# Designing a nanobody against a Cohnella adhesin

The target, an adhesin from Cohnella or possibly one domain of it: MKISDEAKVILTSALAENDCDCLRVISEAYCCGPELSFELNKRQAHDTATTINGIVVVMDAQTTSKAENITITTNDVGELVMEDAGPSCCS

The starting nanobody, numbered sequentially along its chain: DVQLQESGGGLVQAGGSLRLSCAASGSTPRFYRMGWWRQAPGKEREFVARIQIYFAPQLADSVKGRFTISIDSAENTLALQMNRLKPEDTAVYYCFARTSGDYWGQGTQVTVSS

Here is the predicted structure of the unmutated complex.
């Protein structure tokens, strides 16, 4: 999983504004949808965290493998987007 | 405690449009993730669209260009505009919201006749 420098700036600001300290990555079980979703959250005692481009990211081992080819970047209006270099779940 | 109620479902001919709404009632916290899922008879519930704070809206590939998701923060309501409907869009549509927990609506039936 990668986080662009532009996304880092936005995430750092958004975490501070919402009194959060991590980006949580969640595996989705639904077919033909995004495999992953993202939340701004507070780290819990049971969380397994890693640091990616200065952002604390929380995900379990199963989610880590699904996120391998994911890059978080920004669109032209400054919203966070998920880019996936791997194949879609419905192909 | 939050309760979600969908509205706007119904029967429509292929090529038509419907607008679904989802209203939250009870103790309404700030939702950082809201969306729509659907389930056709005999199939798994599938993702349709999602809005998250700070993130661009996401839509399933099968509905991109036809469906639009929006939120009215003043009314705390979620909407799904469905255009160019196809018979394969026939399903029960569920509203979803996340804060400290997950909340689901009871669903609204959308039927698209050919």
């Amino acid at each position: 999983m990668k986080i662009s420098d532009e996304a880092k700036v936005i995430l750092t600001s958004a975490l501070a504004e919402n009194d959060c300290d991590c980006l949580r990555v969640i595996s989705e079980a639904y077919c033909c949808g995004p495999e992953l979703s993202f939340e701004l959250n507070k780290r819990q005692a049971h969380d397994t965290a890693t640091t990616i481009n200065g952002i604390v990211v929380v995900m379990d081992a199963q989610t880590t493998s699904k996120a391998e080819n994911i890059t978080i970047t920004t669109n032209d209006v400054g919203e966070l987007v998920m880019e996936d270099a791997g194949p879609s779940c419905c192909s | 405690d939050v309760q979600l109620q969908e509205s706007g479902g119904g029967l429509v001919q292929a090529g038509g449009s419907l607008r679904l709404s989802c209203a939250a009632s009870g103790s309404t916290p700030r939702f950082y993730r809201m969306g729509w899922w659907r389930q056709a008879p005999g199939k798994e519930r599938e993702f349709v669209a999602r809005i998250q704070i700070y993130f661009a809206p996401q839509l399933a590939d099968s509905v991109k260009g036809r469906f639009t998701i929006s939120i009215d923060s003043a009314e705390n309501t979620l909407a799904l505009q469905m255009n160019r409907l196809k018979p394969e869009d026939t399903a029960v549509y569920y509203c979803f919201a996340r804060t400290s927990g997950d909340y689901w609506g009871q669903g609204t039936q959308v039927t698209v006749s050919s």

All structures and changes in binding described here are computed predictions, and none has been checked by measurement.

## CDR1 and the tip of CDR2

The first design changes the binder at Y32N in CDR1 and I53K in CDR2, where neither original residue holds a steady contact with the target. The pair is predicted to be helpful and is carried forward. N32 still makes no steady contact, K53 grazes target E17, and binder R33 gains a salt bridge to target E39. Added positive charge may suit this acidic surface.

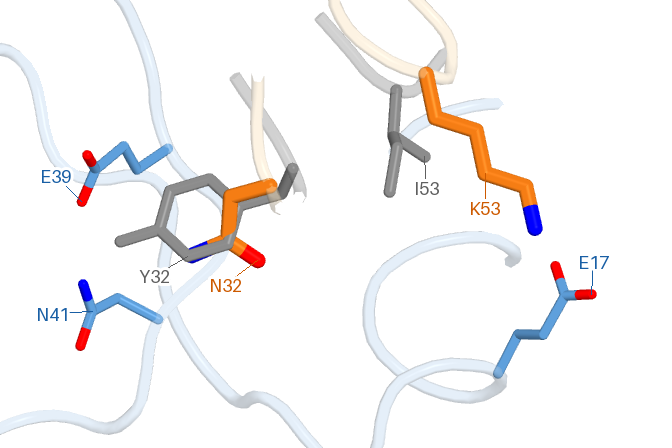
Y32N and I53K near target E17, E39 and N41, with old side chains gray, new ones orange and target residues blue. Here and below, any dashes link polar atoms that lie close in one sampled model; the discussion ignores those that don't recur across predictions.

Next come Y54H and P57F in CDR2. Y54 rests against target A14 and L40, hydrogen-bonds to E17 and N18 in the target's helix, and pairs its backbone with L80. P57 just reaches target E79. The design scores far below the best design so far and is dropped. It has no reliable placement, so we cannot tell whether the smaller ring or the loss of proline's rigidity matters more.

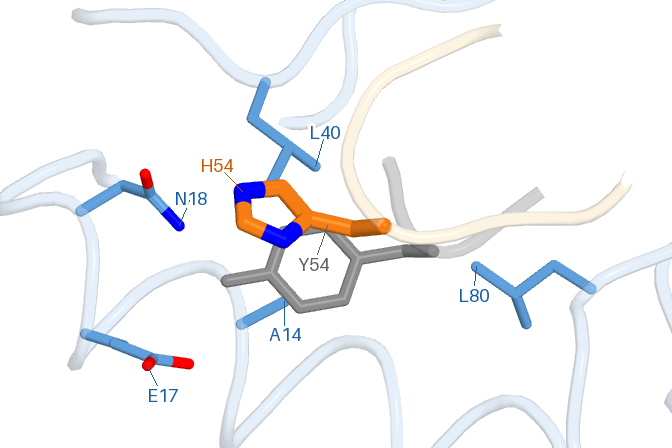
Y54H laid onto the earlier design's pose, with target A14, E17, N18, L40 and L80.

Y54S shortens that same side chain, while Q52D replaces a hydrogen-bonding partner of target F38's backbone. Together they are predicted to be harmless but no gain, and are not kept. S54 retains only the backbone bond to L80, and D52 skims target S37 and F38. Binder R50 gains contacts with target L36 and S37, and K53 with L40, which may compensate.

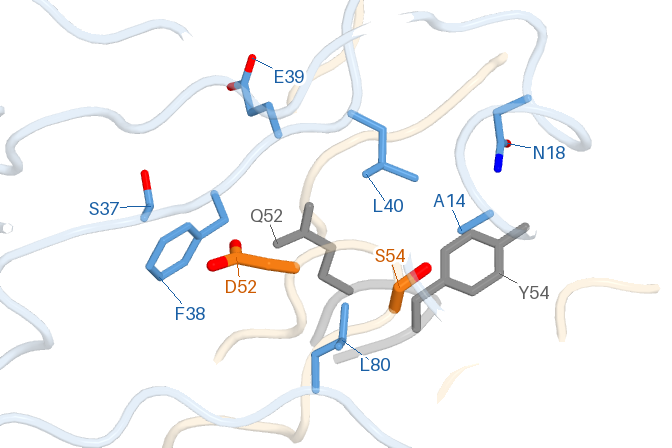
Y54S and Q52D with target A14, N18, S37 to L40, and L80.

## The target's strands and acidic residues

A56Y and R98Y introduce two aromatic rings. In CDR2, A56 lies against target E79 and shares a backbone hydrogen bond with L80; in CDR3, R98 forms a salt bridge with target E39. The pair is predicted to weaken binding and is discarded. The pose becomes uncertain, and either crowding beside the strand or the lost charge could be responsible.

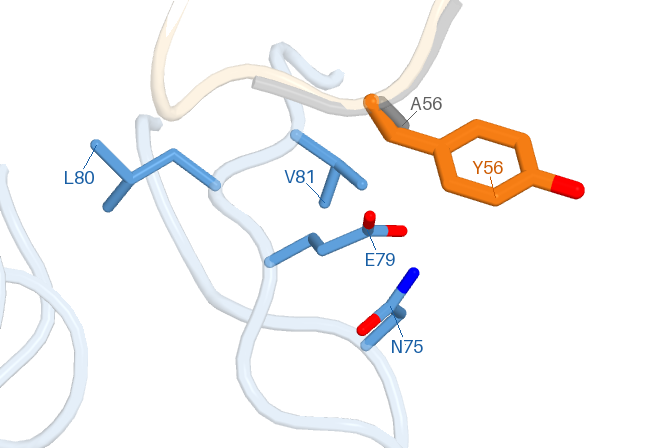
A56Y beside target N75, E79, L80 and V81.

R30H and R33K replace two CDR1 arginines. R30 brushes target N18, while R33 forms salt bridges with target E28 and E39 and a hydrogen bond with S37. The design scores about level with the best design so far, which stays. H30 has no steady contact, and K33 keeps E28 and S37 but not E39, suggesting that this second salt bridge adds little.

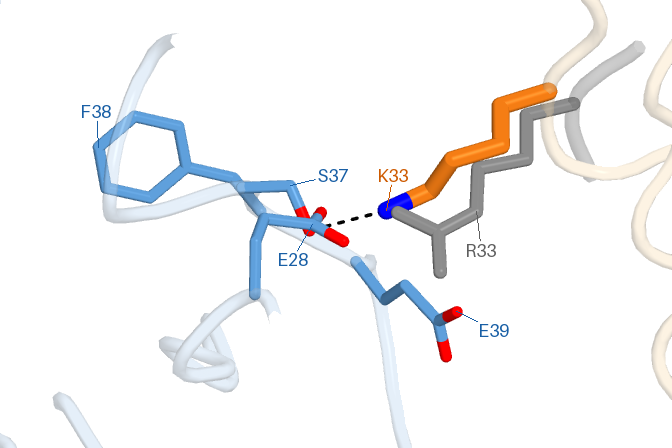
R33K with target E28, S37, F38 and E39.

R33L removes that charge altogether, and comes with Q58E at a CDR2 residue lying against target P34. The pair is predicted to strengthen binding greatly and becomes the best design so far. L33 only grazes target S37, and E58 lightly meets P34 and M82, but the whole pose shifts.

Binder R50 now contacts target P34 and hydrogen-bonds to the L36 backbone, Q52 settles against S37, and Y54 loses its bond to E17. R98 leaves target E39 and takes over R33's former partners, E28 and S37. The gain plausibly comes from this reseating, though neither change can be credited alone.

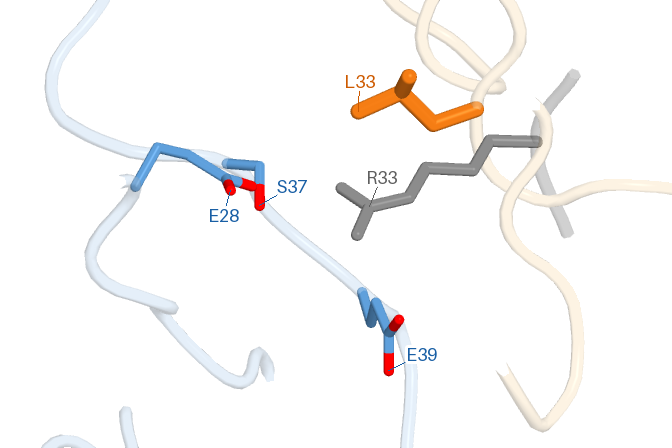
R33L with target E28, S37 and E39.

F55I and R98V follow. F55 nestles against the hydrophobic target residues F38 and L80, and R98 holds E28 and S37. The changes are predicted to be very harmful and are dropped. No dependable pose emerges. Isoleucine probably covers the patch less well than a flat ring, and valine cannot form a salt bridge.

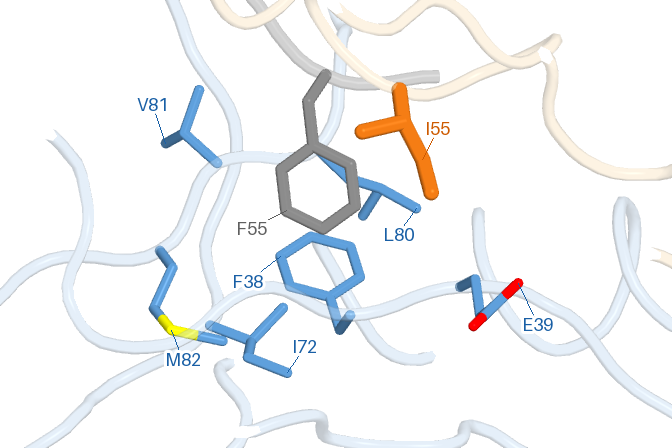
F55I among target F38, E39, I72, L80, V81 and M82.

The next design combines R98Y with N32S, where the asparagine lightly touches target E39. It scores far below the best design so far and is set aside. S32 sits closer against E39, and Y98 leans on target I26 instead of bonding to E28 and S37. Binder Y54 regains target E17, but Q52 loses S37 and K53 loses a hydrogen bond to N18. The new packing seems a poor trade for arginine's polar contacts.

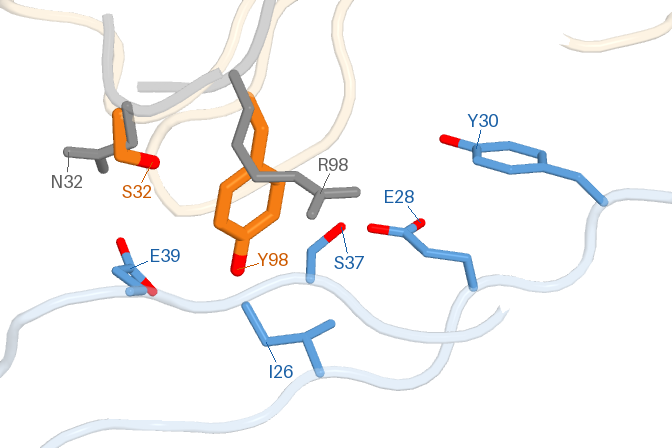
R98Y and N32S with target I26, E28, Y30, S37 and E39.

R50V and K53S shorten two basic CDR2 residues. R50 lies on target P34 and bonds to the L36 backbone, and K53 bonds to target N18. Binding is predicted to weaken sharply, so neither is kept. V50 still meets P34 but cannot supply the hydrogen bond, and S53 has no steady contact. Bonds from binder R30 to target N18 and from Y54 to E17 apparently do not make up the loss.

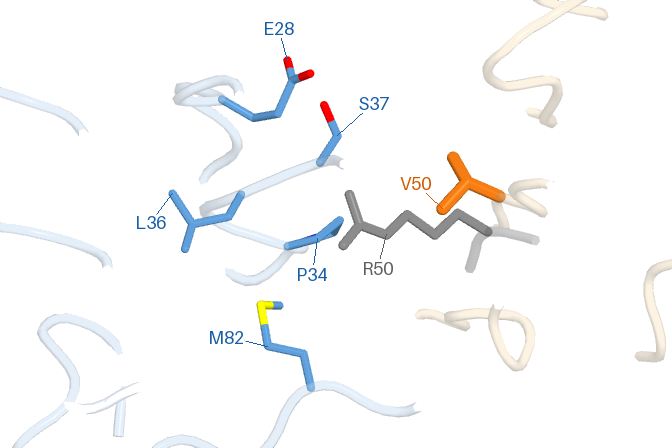
R50V with target E28, P34, L36, S37 and M82.

L33T and R98H change two residues that meet target S37, the leucine faintly and the arginine through a hydrogen bond. The pair is predicted to be harmful and is dropped. T33 makes no steady contact, H98 hydrogen-bonds to target E39, and binder N32 gains a bond to the F38 backbone. Shorter and usually neutral, histidine is probably a poor substitute for arginine's salt bridge to E28.

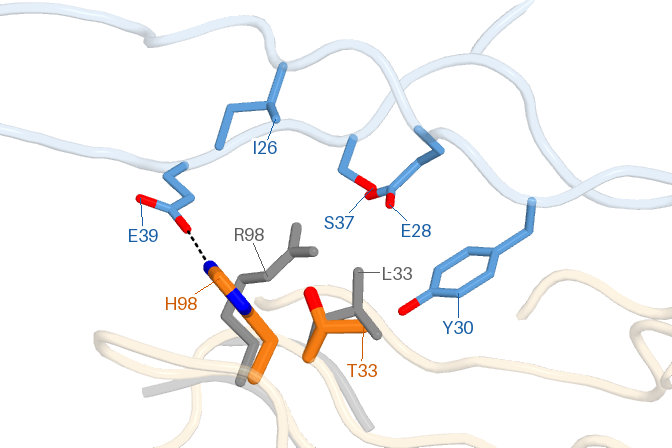
R98H and L33T with target I26, E28, Y30, S37 and E39.

## CDR2 between the helix and the strands

Q52V, F55T and A56Y alter three strand contacts at once: Q52 with target S37 and F38, F55 with F38 and L80, and A56 with E79 and L80. The design scores far below the best design so far and is discarded. Its placement is unreliable. Losing a hydrogen bond, losing hydrophobic surface and adding bulk are all plausible causes.

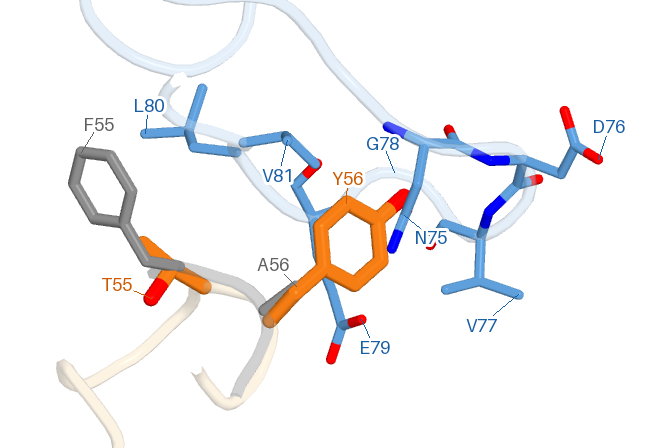
F55T and A56Y laid onto the earlier design's pose, with target N75 to V81.

Y54F removes the hydroxyl from the tyrosine that bonds to target N18. With it come E58Q, at the edge of target P34 and M82, and D102Q, at a CDR3 residue without steady contact. The trio is predicted to weaken binding and is not kept. F54 retains target A14, L40 and the L80 backbone bond but loses N18, while binder F55 gains target I72. Contacts at 58 and 102 are unchanged. The missing hydroxyl may matter, but so may the two lost negative charges.

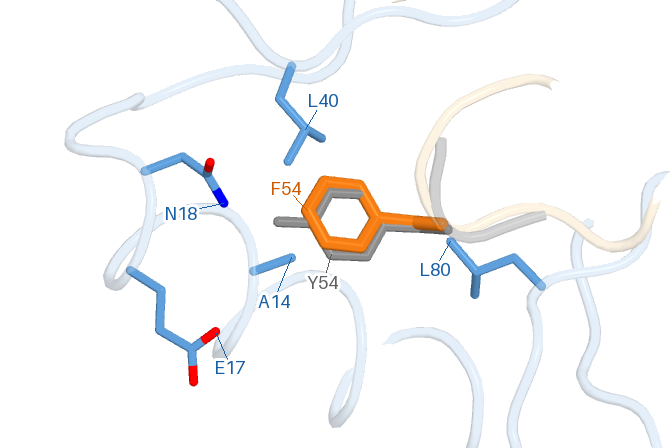
Y54F with target A14, E17, N18, L40 and L80.

Y54M and E58L make the same helix-facing tyrosine and peripheral glutamate nonpolar. This is predicted to be very harmful, and the best design so far stands. M54 contacts target A14, L40 and L80 and keeps the backbone bond, but not N18. L58 rests on target P34, and binder Q52 shifts its packing from S37 to F38. Extra hydrophobic contact is seemingly not enough, though serine's earlier tolerance at 54 cautions against blaming the tyrosine's loss alone.

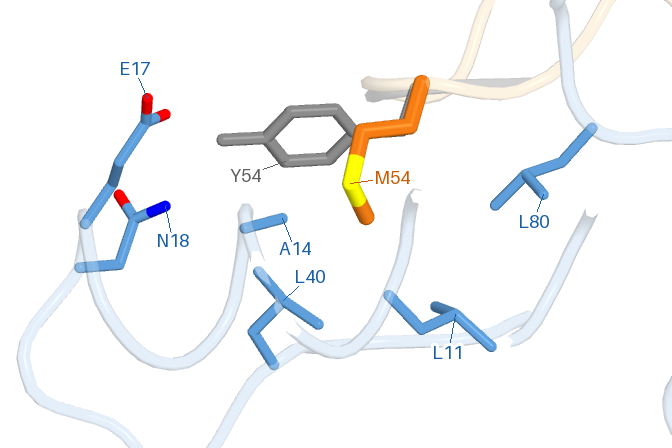
Y54M with target L11, A14, E17, N18, L40 and L80.

## Contacts along the target's L36 to L40 strand

Q52R lengthens the residue that meets target S37 and the F38 backbone, and R98P replaces the partner of E28 and S37. The design scores far below the best design so far and is dropped. R52 keeps the F38 bond but not the S37 contact, and P98 makes no steady contact. Binder Y54 regains target E17 as K53 loses N18. Proline removes the salt bridge and may also distort CDR3.

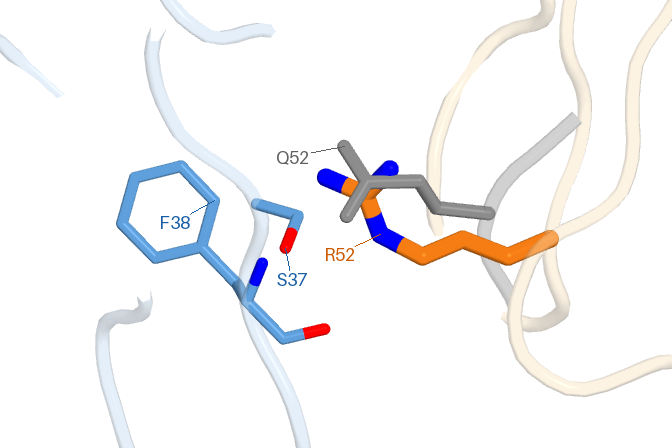
Q52R beside target S37 and F38.

N32R, R50K and F55M change the binder's light contact with target E39, its hold on P34 and L36, and its ring against F38 and L80. They are predicted to weaken binding greatly and are left behind. The pose is uncertain. Lysine and methionine keep the charge and hydrophobicity of the residues they replace, which hints that shape matters too, although R32 could also interfere.

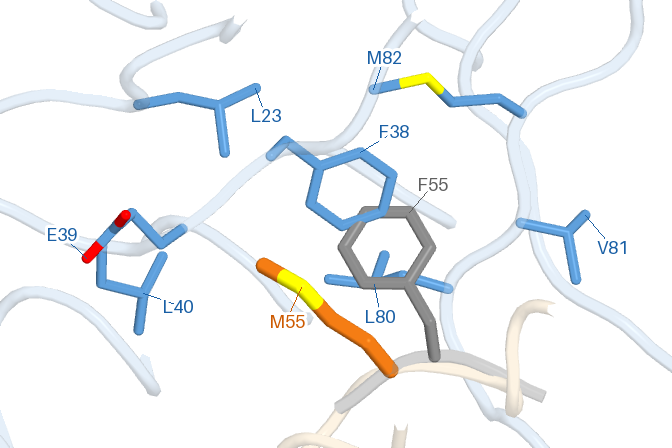
F55M with target L23, F38 to L40, and L80 to M82.

N32Y restores the original tyrosine near target E39, alongside F55I against F38 and L80 and A56R against E79 and L80. Predicted to be very harmful, this design is also dropped. It yields no trustworthy placement. An arginine beside E79 might seem attractive, but any benefit is apparently outweighed by its bulk or by the other changes.

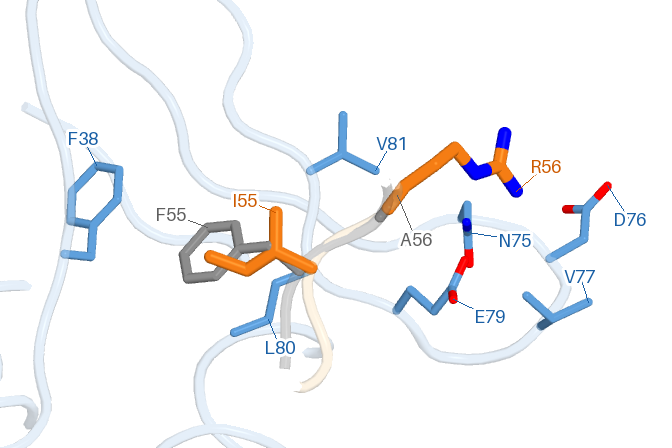
A56R and F55I laid onto the earlier design's pose, with target F38, N75 to V77, and E79 to V81.

## Around target Y30 and the CDR3 loop

L33Y and F96L change residues that skim target S37 and Y30, respectively, while F55D replaces the ring against F38 and L80. The design scores far below the best design so far and is not kept. Again the binder cannot be placed reliably. Putting a charge against a hydrophobic patch is the most obvious chemical cost, though it is not tested alone.

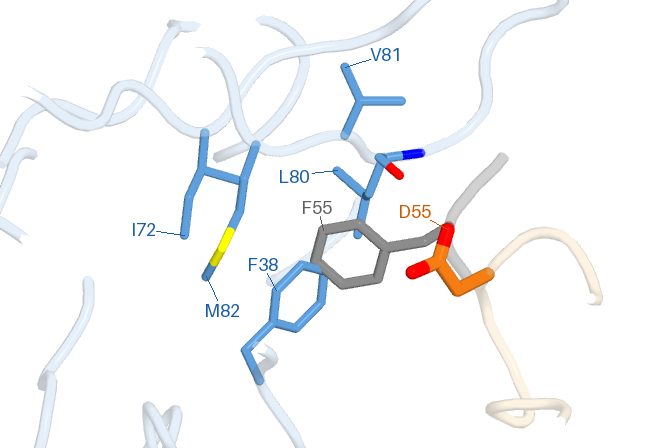
F55D among target F38, I72, L80, V81 and M82.

R50K is now paired with F96I. R50 holds target P34 and the L36 backbone, and F96 just reaches Y30. Binding is predicted to weaken markedly, and both changes are discarded. K50 brushes target E28, Y30, P34, L36 and S37 without the backbone bond, and I96 makes no steady contact. Positive charge alone seems unable to replace arginine's broad hydrogen-bonding group, though the lost ring may contribute.

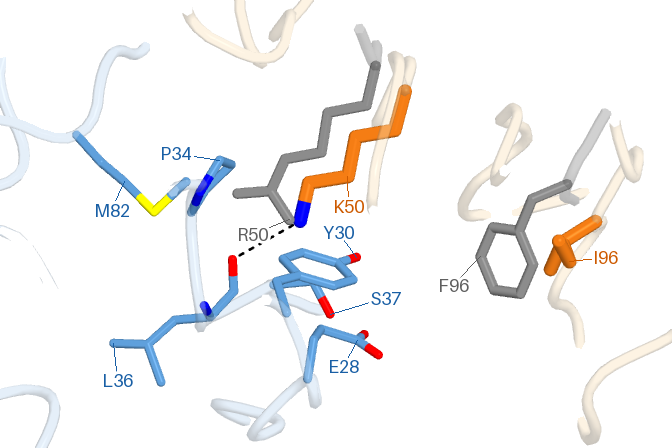
R50K and F96I with target E28, Y30, P34, L36, S37 and M82.

P29D in CDR1 comes with T99D and G101N in CDR3. Of the old residues, only T99 meets the target, lightly at E39. The three are predicted to be helpful and are carried forward. D99 still grazes E39, and the other two remain without steady contact. Framework residue F47 gains a contact with target C32, while binder K53 loses its bond to N18. The contacts do not clearly explain the gain.

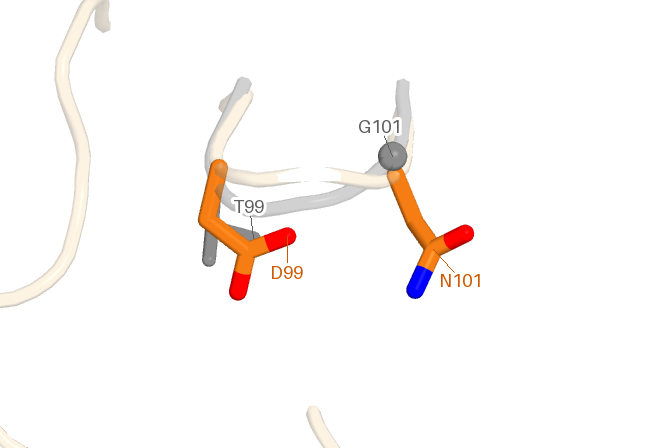
T99D and G101N, with no target residue close enough to be drawn.

## What the target wants from a binder

That design is the best overall. It carries P29D, Y32N, R33L, I53K, Q58E, T99D and G101N, has a confidently predicted interface, and scores far above the starting nanobody.

Its sequence: DVQLQESGGGLVQAGGSLRLSCAASGSTDRFNLMGWWRQAPGKEREFVARIQKYFAPELADSVKGRFTISIDSAENTLALQMNRLKPEDTAVYYCFARDSNDYWGQGTQVTVSS

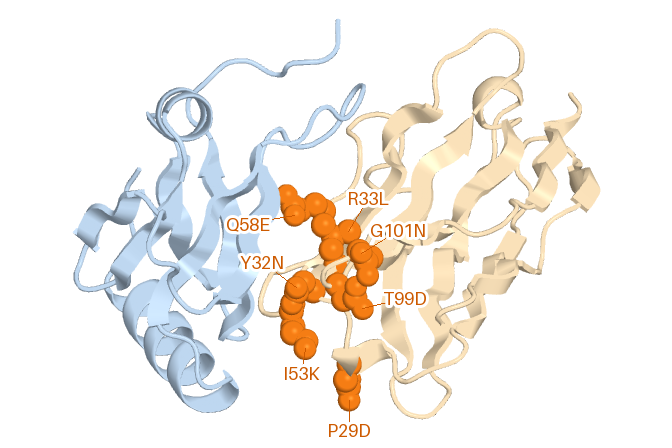
The whole final complex, with the target pale blue, the binder pale orange and side chains that differ from the start as orange spheres.

Because changes always come in groups, the preferences at single positions are inferences. The predictions favor a CDR2 fitted to the target's strands, with phenylalanine at 55 against F38 and L80, a small alanine at 56, and backbone bonds from 54 and 56 to L80. They favor glutamine at 52 for the F38 backbone and tyrosine at 54 for A14, L40 and N18, although aspartate and serine are tolerated together there in the earlier pose.

They also favor two arginines, R50 for target P34 and the L36 backbone and R98 for E28 and S37. Leucine at 33 with glutamate at 58 is preferred to the original pair, even at the cost of salt bridges. Framework residues W37, E46 and F47, never varied here, cover the target's Y30 to P34 loop.

The predictions argue against replacing F55, enlarging A56 or giving up either of those arginines, even for lysine at 50. They leave more room at the rim, where polar or charged residues at 29, 32, 53, 99 and 101 accompany gains while making few direct contacts.